# Ranking antibody Fv variants against a DUF924 protein

The target was a DUF924-domain-containing protein from Penicillium subrubescens.

Target sequence: MAPKTYKDVLDFWFGAKSSRDYLRPKPFWYGSPADDKYVRKHLSECYEAARDGTLDHWRVRGKGEGALTLILLLDQVPRNIFRDTPEAYATDSKAVSVSRYAIERDSL

Starting Fv, with heavy (HC) and light (LC) chains each numbered sequentially: VH: QVQLQQSGPEDVKPGASVKISCKASGYSLTGTIVFWNWVKQSPGKGLEWLAHILDDGGSYYNPSLKSRATLTVDKSSSTVYLELRSLTSEDSSVYYCARVEYDIDDIPKVYWGQGTTVTVSS VL: DIVMTQTPSSLPVSLGDQASISCRSSQSLVDDEGDNWLEWYLQKPGQSPKLLIYKASDRYSGVPDRFSGSGSGTDFTLKISRVEAEDLGIYYCFQNMEPPLTFGAGTKLELK

Predicted structure:
């Protein structure tokens, strides 16, 4: 099943916290065509939701985990899905905006 | 304490546009996540959420607006604007702005404007 | 869209009665942390809505403890233990789990 929650997306990208590969580099981070197809299959719906604003409330979920997930979906995921096209960068400004809020919250 | 002041009532013809302002005054902490919301209430009816905009301009619009609305924020004046275009009699309503501030623990503080009446009559 | 169904539409009471209002959502409002993104508002005649309850059960600042919210997932309840005259008006449930954000149709709390 495709990821539905911000925790599902984080588990997909970084590995489940209980697994031995948690936070280990994943092969699909490095962008082979097969890896990009794998990311597209599992995260395209979440990317589109993040792009279109339906996940804006994740900015205030999970005390930062929702915001981290939005940054991942808006910055890294489109580089995998749309490699070598302008769409890979279409949501960069939104990703920066989410990052700025996360930084401002941490300074408190 | 934040207070929200909306612009005054509008009486317009079908097909016109209206731009409603909502200005925040008072102290607001840096580092909070702020959602500006617009809510519609037709006479004798319930509440309909229309859209939100964040201080960075990120926004989402209820599809019921049929792309007839634009939200903008002027962070320097703490003012948000709702522009509604191609108005019909079904747009006659009270329009509320609501500002929601979330602290680091994601606890909301919620402020409502006084409402702006828009009347569309032919 | 998440549909919010409130019952009853009208609730006549005497002062001092307990009142109970139900709200049912078409989809779960619980997040990964176990929080329910359900709010209760009161709108008195001629006034803007006022937040009473957030996250299904947490009272907003300044709200009397005679107001309590309960429920999880798709079924939620607002209770008023002893209705006072200042409690009369229209109560709305509201989900802020996902856009478009949606209100219930409202429950009018009124004197018999």
């Amino acid at each position: 099943m495709a990821p539905k929650t911000y925790k599902d997306v984080l588990d997909f990208w970084f590995g489940a916290k209980s697994s031995r590969d948690y936070l280990r580099p994943k092969p699909f981070w490095y962008g082979s065509p097969a890896d990009d197809k794998y990311v597209r299959k599992h995260l395209s719906e979440c990317y589109e939701a993040a792009r279109d604003g339906t996940l804006d409330h994740w900015r205030v979920r999970g005390k930062g985990e929702g915001a981290l997930t939005l940054i991942l979906l808006l910055d890294q995921v489109p580089r995998n899905i749309f490699r070598d096209t302008p769409e890979a960068y279409a949501t960069d400004s939104k990703a920066v905006s989410v990052s700025r809020y996360a930084i401002e919250r941490d300074s408190l | 304490q934040v207070q929200l002041q909306q612009s005054g009532p509008e009486d317009v013809k079908p097909g016109a546009s209206v731009k409603i302002s909502c200005k925040a005054s008072g102290y607001s902490l840096t580092g909070t996540i702020v959602f500006w919301n617009w809510v519609k209430q037709s006479p004798g009816k319930g509440l309909e959420w229309l859209a939100h905009i964040l201080d960075d301009g990120g926004s989402y619009y209820n599809p019921s607006l049929k792309s007839r609305a634009t939200l903008t924020v002027d962070k320097s004046s703490s003012t948000v604007y709702l522009e509604l275009r191609s108005l019909t009699s079904e747009d006659s309503s009270v329009y509320y702005c609501a500002r929601v501030e979330y602290d680091i623990d994601d606890i909301p503080k919620v402020y409502w404007g006084q409402g702006t009446t828009v009347t569309v009559s032919s | 869209d998440i549909v919010m169904t409130q019952t009853p539409s009208s609730l006549p009471v005497s002062l001092g009665d307990q009142a109970s209002i139900s709200c049912r959502s078409s989809q779960s409002l619980v997040d990964d942390e176990g929080d329910n993104w359900l709010e209760w508002y009161l709108q008195k005649p001629g006034q803007s809505p006022k937040l009473l309850i957030y996250k299904a059960s947490d009272r907003y600042s300044g709200v009397p403890d005679r107001f309590s919210g309960s429920g999880s997932g798709t079924d939620f309840t607002l209770k008023i233990s002893r209705v006072e005259a200042e409690d009369l008006g229209i109560y709305y449930c509201f989900q802020n789990m996902e856009p478009p954000l949606t209100f219930g149709a409202g429950t009018k709390l009124e004197l018999k």

All structures and binding effects below were computed, and none were measured.

## 1. HC H52D, Y102W and D103M

This mutant ranked far lower than the starting design, which remained the reference. In that design, HC His52 grazed target Asp56, HC Tyr102 lay against target Val60, and HC Asp103 made a backbone hydrogen bond to target Arg105.

The mutant could not be placed reliably on the target. H52D may have brought two negative charges together, or tryptophan may have been too large beside Val60, but no substitution could be blamed individually.

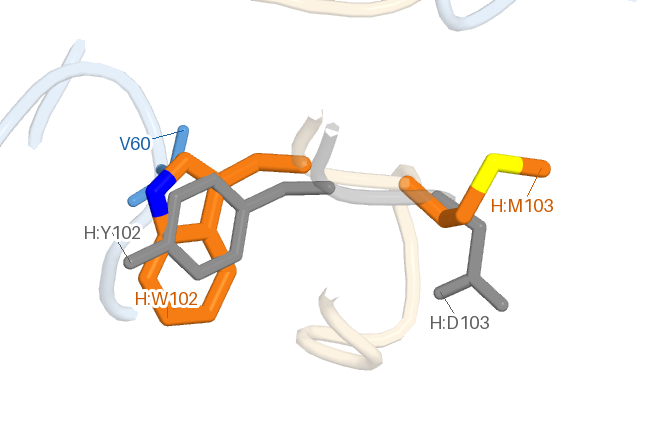
HC Y102W and D103M near target Val60, with old side chains in gray, new ones in orange and target residues in blue. Dashes in these pictures mark polar contacts in a single prediction; the text counts only contacts that most of the models share.

## 2. HC D56Y

On its own, D56Y was expected to hurt badly, and it was dropped. HC Asp56, in CDR-H2, had formed a salt bridge with target Arg59 while hydrogen bonding to and resting against target Ser97.

No dependable binding geometry emerged with tyrosine. A compact carboxylate can serve an arginine and a serine together, so the likely problem was lost charge, the bulk of the ring, or both.

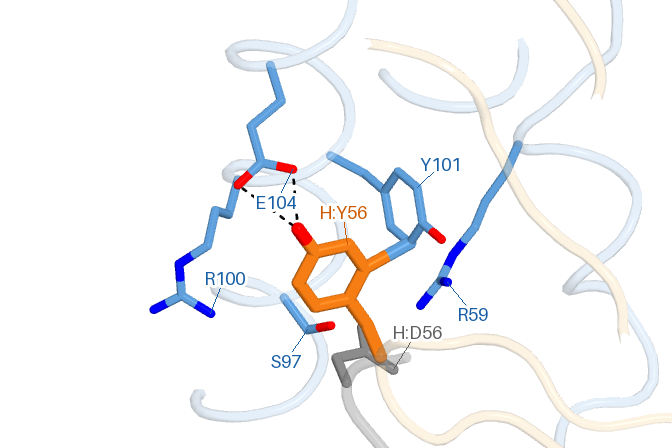
HC D56Y with target Arg59, Ser97, Arg100, Tyr101 and Glu104.

## 3. HC I33A and LC E33D

This pair ranked about level with the reference and was not kept. HC Ile33, in CDR-H1, had packed against target Arg59, Val60 and Arg105, whereas alanine only brushed Val60. In CDR-L1, the shorter LC Asp33 preserved the hydrogen bond to target Tyr6 and the salt bridge to Lys7. It lost the packing on target Gly62 and remained near the like charge of Glu65.

New contacts from HC Phe35 to target Val60 and from HC Asp106 to target Lys63 may have offset the losses.

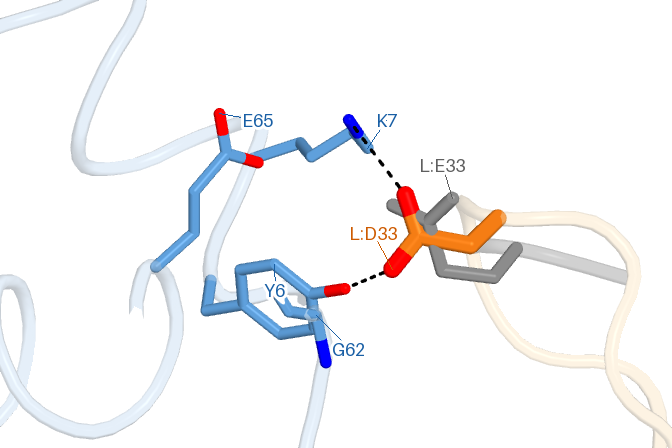
LC E33D with target Tyr6, Lys7, Gly62 and Glu65.

## 4. HC F35Y, HC D106Q and LC N96G

Together these substitutions ranked much lower, so the reference stood. HC Phe35 had rested on target Asp56 and His57. HC Asp106, in CDR-H3, had touched target Val60 and paired with Arg105, while LC Asn96 made a backbone hydrogen bond to target Arg61.

The mutant's placement was too uncertain to read contacts from. An added hydroxyl, a neutralized charge and a more flexible CDR-L3 were all possible causes, and this combination did not separate them.

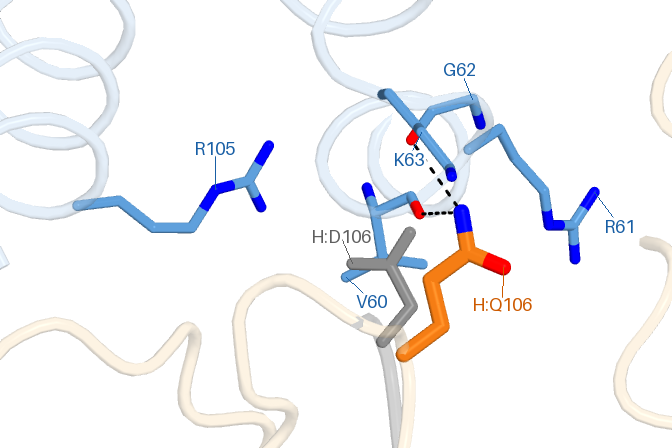
HC D106Q with target Val60, Arg61, Gly62, Lys63 and Arg105.

## 5. HC F35R

The F35R mutant ranked lower and was set aside. Phenylalanine at this CDR-H1 position had offered a flat surface to target Asp56 and His57. Arginine might seem a natural partner for that aspartate, but the mutant had no trustworthy pose to support such a pairing. The site probably suited a rigid ring better than a flexible, charged side chain that is costly to strip of water.

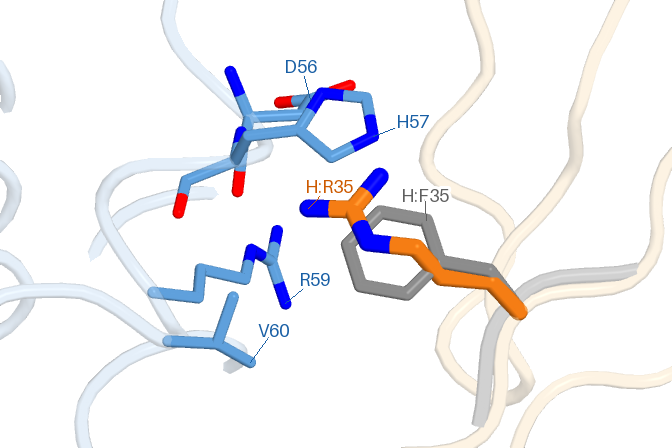
HC F35R laid onto the earlier design's pose, with target Asp56, His57, Arg59 and Val60.

## 6. HC T30A and LC M97Y

This combination ranked higher and became the reference. Direct contacts changed little: HC residue 30 still only skimmed target Leu108, and LC Tyr97, in CDR-L3, kept the backbone hydrogen bond to target Arg61 that methionine had made.

The differences appeared in CDR-H3. HC Ile104 gained packing on target Leu108 but lost its backbone hydrogen bond to Arg105, and HC Asp105 gained one to target Lys63. These shifts did not clearly explain the improvement or show which substitution mattered.

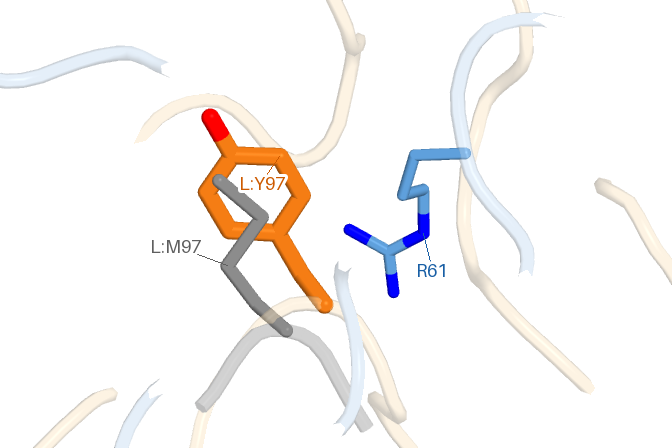
LC M97Y beside target Arg61.

## 7. HC L54Q and D55L

Changing these CDR-H2 neighbors was expected to hurt severely, and neither change was retained. HC Leu54 had packed against target Asp56 and Arg59, while HC Asp55 hardly reached target Tyr101.

No reliable complex was predicted for the mutant. Glutamine may have been a poor replacement for leucine's nonpolar surface, or replacing Asp55 may have disturbed the turn that presented HC Asp56 to the target.

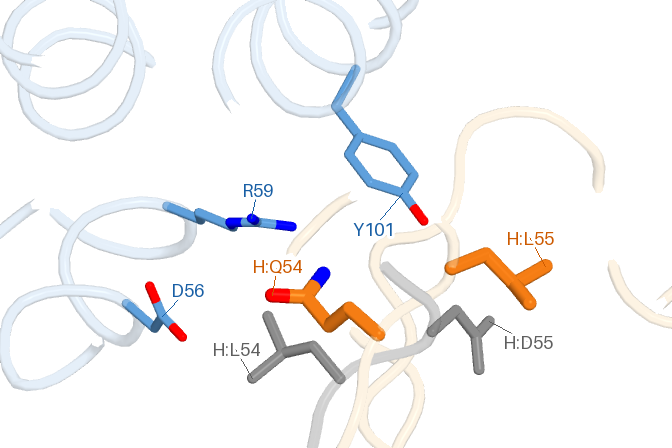
HC L54Q and D55L with target Asp56, Arg59 and Tyr101.

## 8. HC D55F and D106L

With both aspartates made hydrophobic, the mutant ranked far lower and was discarded. HC Asp55 had made only glancing contact with target Tyr101, whereas HC Asp106 had packed on target Val60 and formed a salt bridge with Arg105.

The new side chains could not be located with confidence. Removing two negative charges near an arginine-rich surface may have been costly, although altered loop shapes could also have been responsible. This mutant and the previous one both replaced HC Asp55, but neither tested it alone.

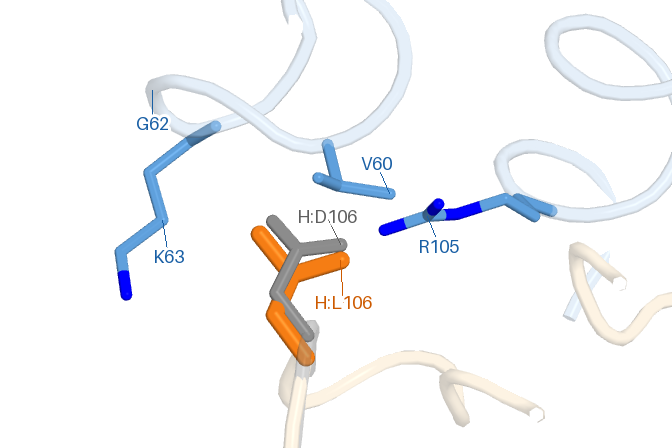
HC D106L with target Val60, Gly62, Lys63 and Arg105.

## 9. HC I33Q and LC N96L

These substitutions were expected to help, and both entered the reference. HC Ile33 had lain against target Arg59, Val60, Tyr101 and Arg105. Glutamine kept all but the Arg105 contact and added a hydrogen bond to Arg59, consistent with a side chain that can pack along its length and bond at its tip. LC Leu96 preserved the backbone hydrogen bond to target Arg61.

Elsewhere, HC Ile104 recovered its backbone bond to target Arg105, and HC Asp106 bonded to the backbone of target Lys63. The added hydrogen bonding may have contributed, but the credit belonged to the pair.

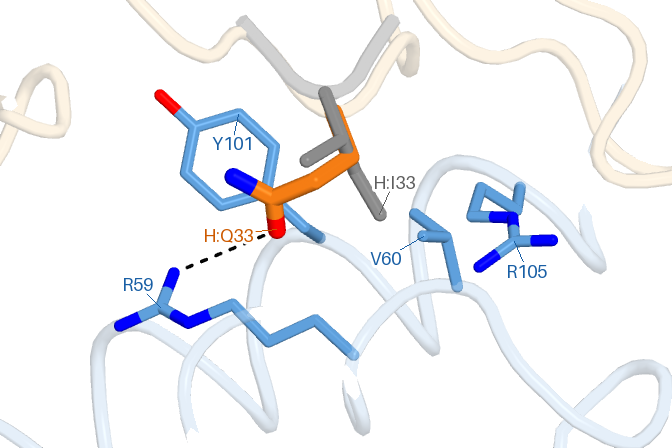
HC I33Q with target Arg59, Val60, Tyr101 and Arg105.

## 10. HC G58S

The single substitution G58S ranked higher and was carried forward. Glycine at this CDR-H2 position had made no consistent contact, whereas serine hydrogen bonded to target Asp56 and Lys94.

A hydroxyl can donate to a carboxylate and accept from a lysine while adding little bulk. That probably accounted for the gain, which came even though HC Gln33 lost its hydrogen bond to target Arg59.

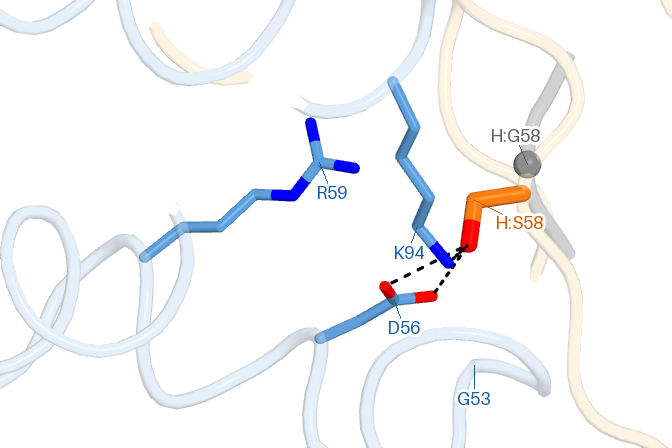
HC G58S with target Gly53, Asp56, Arg59 and Lys94.

## 11. LC E33S, L96N and L101F

This light-chain mutant ranked higher and replaced the reference. LC Glu33 had formed a salt bridge with target Lys7 and packed on Gly62, but it also sat near target Glu65. Serine gave up both the attraction and the repulsion, only lightly touching target Tyr6 and Gly62. L96N restored the starting asparagine, with the backbone bond to target Arg61 intact.

LC Phe101 made less contact with target His57 than leucine had, while LC Pro99 now packed there. HC His52 lost its hydrogen bond and packing with target Asp56, and HC Tyr60 stopped packing on target Gly53. Relief of charge repulsion was one possible benefit, but the contacts alone explained the result poorly.

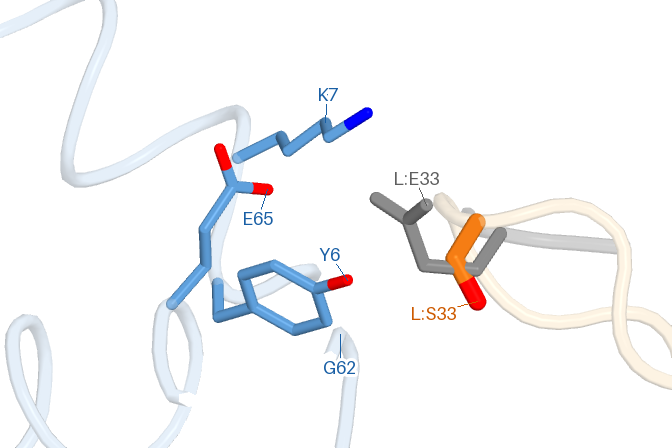
LC E33S with target Tyr6, Lys7, Gly62 and Glu65.

## 12. HC A30R

A30R left the ranking essentially unchanged, so alanine stayed. The longer arginine packed against target Leu108, which alanine had scarcely reached. Extra contact with this last residue of the target sequence apparently offered little, perhaps because restraining a flexible side chain carries its own cost.

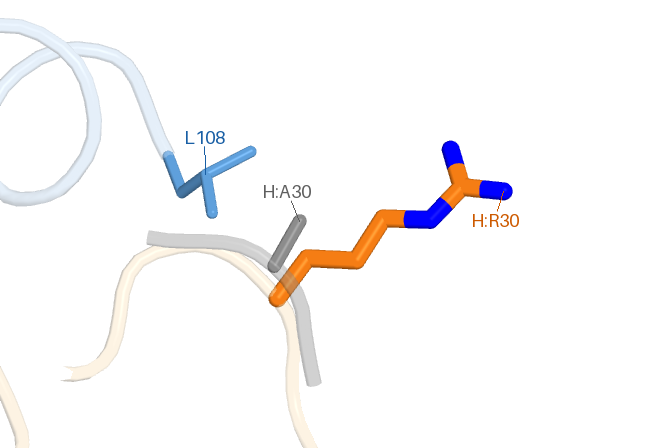
HC A30R beside target Leu108.

## 13. HC I104D and D106W

This CDR-H3 pair was expected neither to help nor to hurt, and it was not adopted. HC Ile104 had packed on target Arg105 and made a backbone hydrogen bond to it, while aspartate kept only marginal contact. HC Trp106 gave up the salt bridge to Arg105 and the bond to the target Lys63 backbone, instead spreading across target Val60, Lys63, Gly64 and Arg105. HC Tyr102 gained a backbone bond to Arg105.

Broader packing may have compensated for the lost polar contacts. In this setting, at least, the HC Asp106 salt bridge was dispensable.

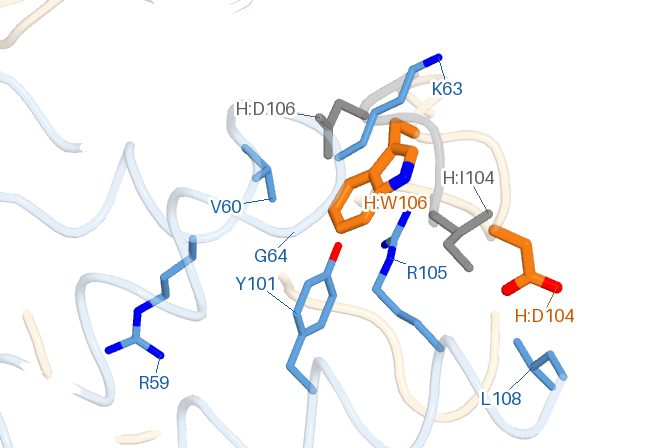
HC I104D and D106W with target residues including Val60, Lys63, Gly64 and Arg105.

## 14. HC I104Y

The I104Y mutant ranked about the same as the reference, which kept its isoleucine. Tyrosine retained the packing and backbone hydrogen bond with target Arg105 and extended onto Glu104 and Leu108. The larger footprint brought no clear predicted benefit, suggesting that this edge of the site had room for a ring but little need of one.

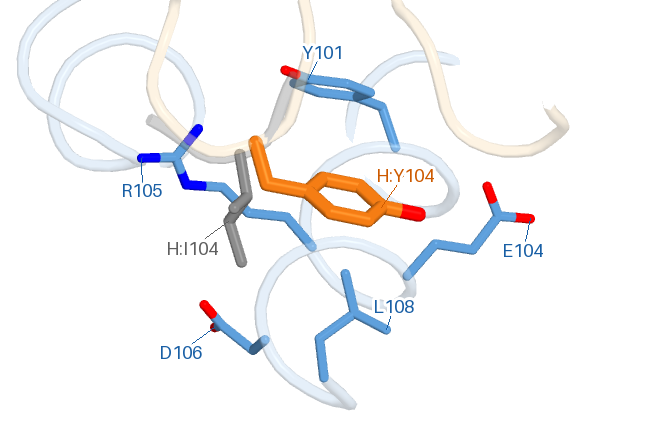
HC I104Y with target Tyr101, Glu104, Arg105, Asp106 and Leu108.

## 15. HC G31E

No appreciable change in rank followed G31E, and glycine was retained. HC Gly31, in CDR-H1, had loosely approached target Tyr101, Glu104, Arg105 and Leu108. Glutamate packed against Glu104 and Leu108 but formed no salt bridge with Arg105. Once more, added contact near the target's C-terminal end appeared to count for little.

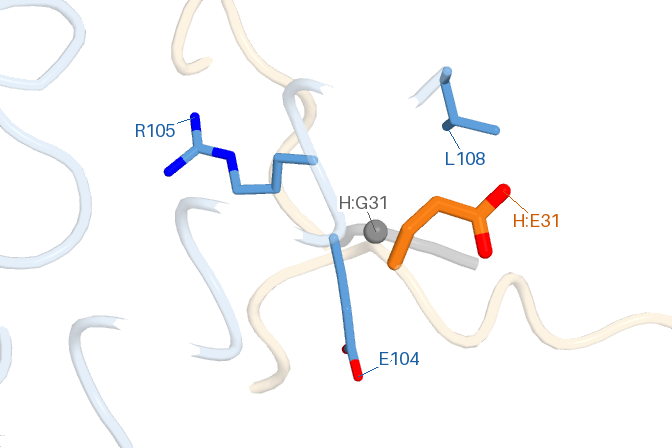
HC G31E with target Glu104, Arg105 and Leu108.

## The overall best design and what the target favored

Mutant 11 was the overall best, ranking far higher than the start with a confidently predicted interface. It carried HC T30A, I33Q and G58S together with LC E33S, M97Y and L101F.

Final sequence: VH: QVQLQQSGPEDVKPGASVKISCKASGYSLAGTQVFWNWVKQSPGKGLEWLAHILDDGSSYYNPSLKSRATLTVDKSSSTVYLELRSLTSEDSSVYYCARVEYDIDDIPKVYWGQGTTVTVSS VL: DIVMTQTPSSLPVSLGDQASISCRSSQSLVDDSGDNWLEWYLQKPGQSPKLLIYKASDRYSGVPDRFSGSGSGTDFTLKISRVEAEDLGIYYCFQNYEPPFTFGAGTKLELK

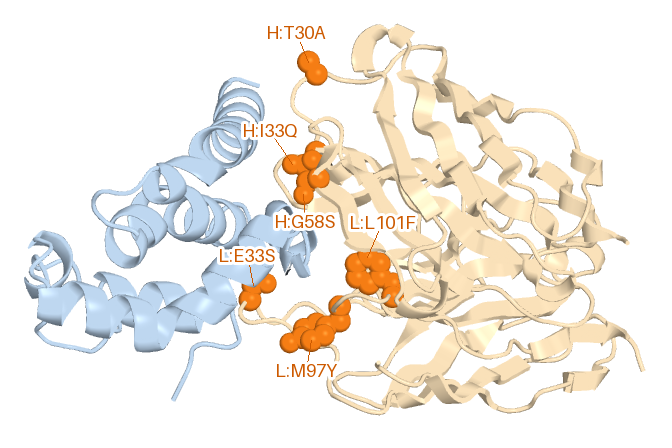
The whole final complex, with the target in pale blue, the binder in pale orange and side chains that differ from the start as orange spheres.

The predictions favored a heavy chain fitted closely around target Asp56, His57, Arg59 and Val60. Single substitutions gave the clearest guidance: a short acid at HC 56 for target Arg59 and Ser97, a small hydroxyl at HC 58 for target Asp56 and Lys94, and phenylalanine over arginine at HC 35. HC Gln33, Leu54, Tyr60 and Tyr102 supplied the surrounding packing. HC Ile104 and Asp106 engaged target Arg105, though both positions accepted an aromatic residue in some setting.

On the light chain, the favored design held target Arg61 through packing by LC Trp37 and backbone bonds from LC Asn96 and Tyr97, bonds that persisted with more than one side chain. LC Asp32 engaged target Thr5 through Lys7, LC Pro99 met target His57, and a small neutral residue sufficed at LC 33.

The predictions argued against a bulky ring at HC 56 and arginine at HC 35. Less conclusively, they also disfavored an acid at HC 52, a polar residue at HC 54 and hydrophobic residues at HC 55, each tested only in combination. Larger side chains reaching toward target Leu108 were tolerated but brought no clear gain in predicted binding.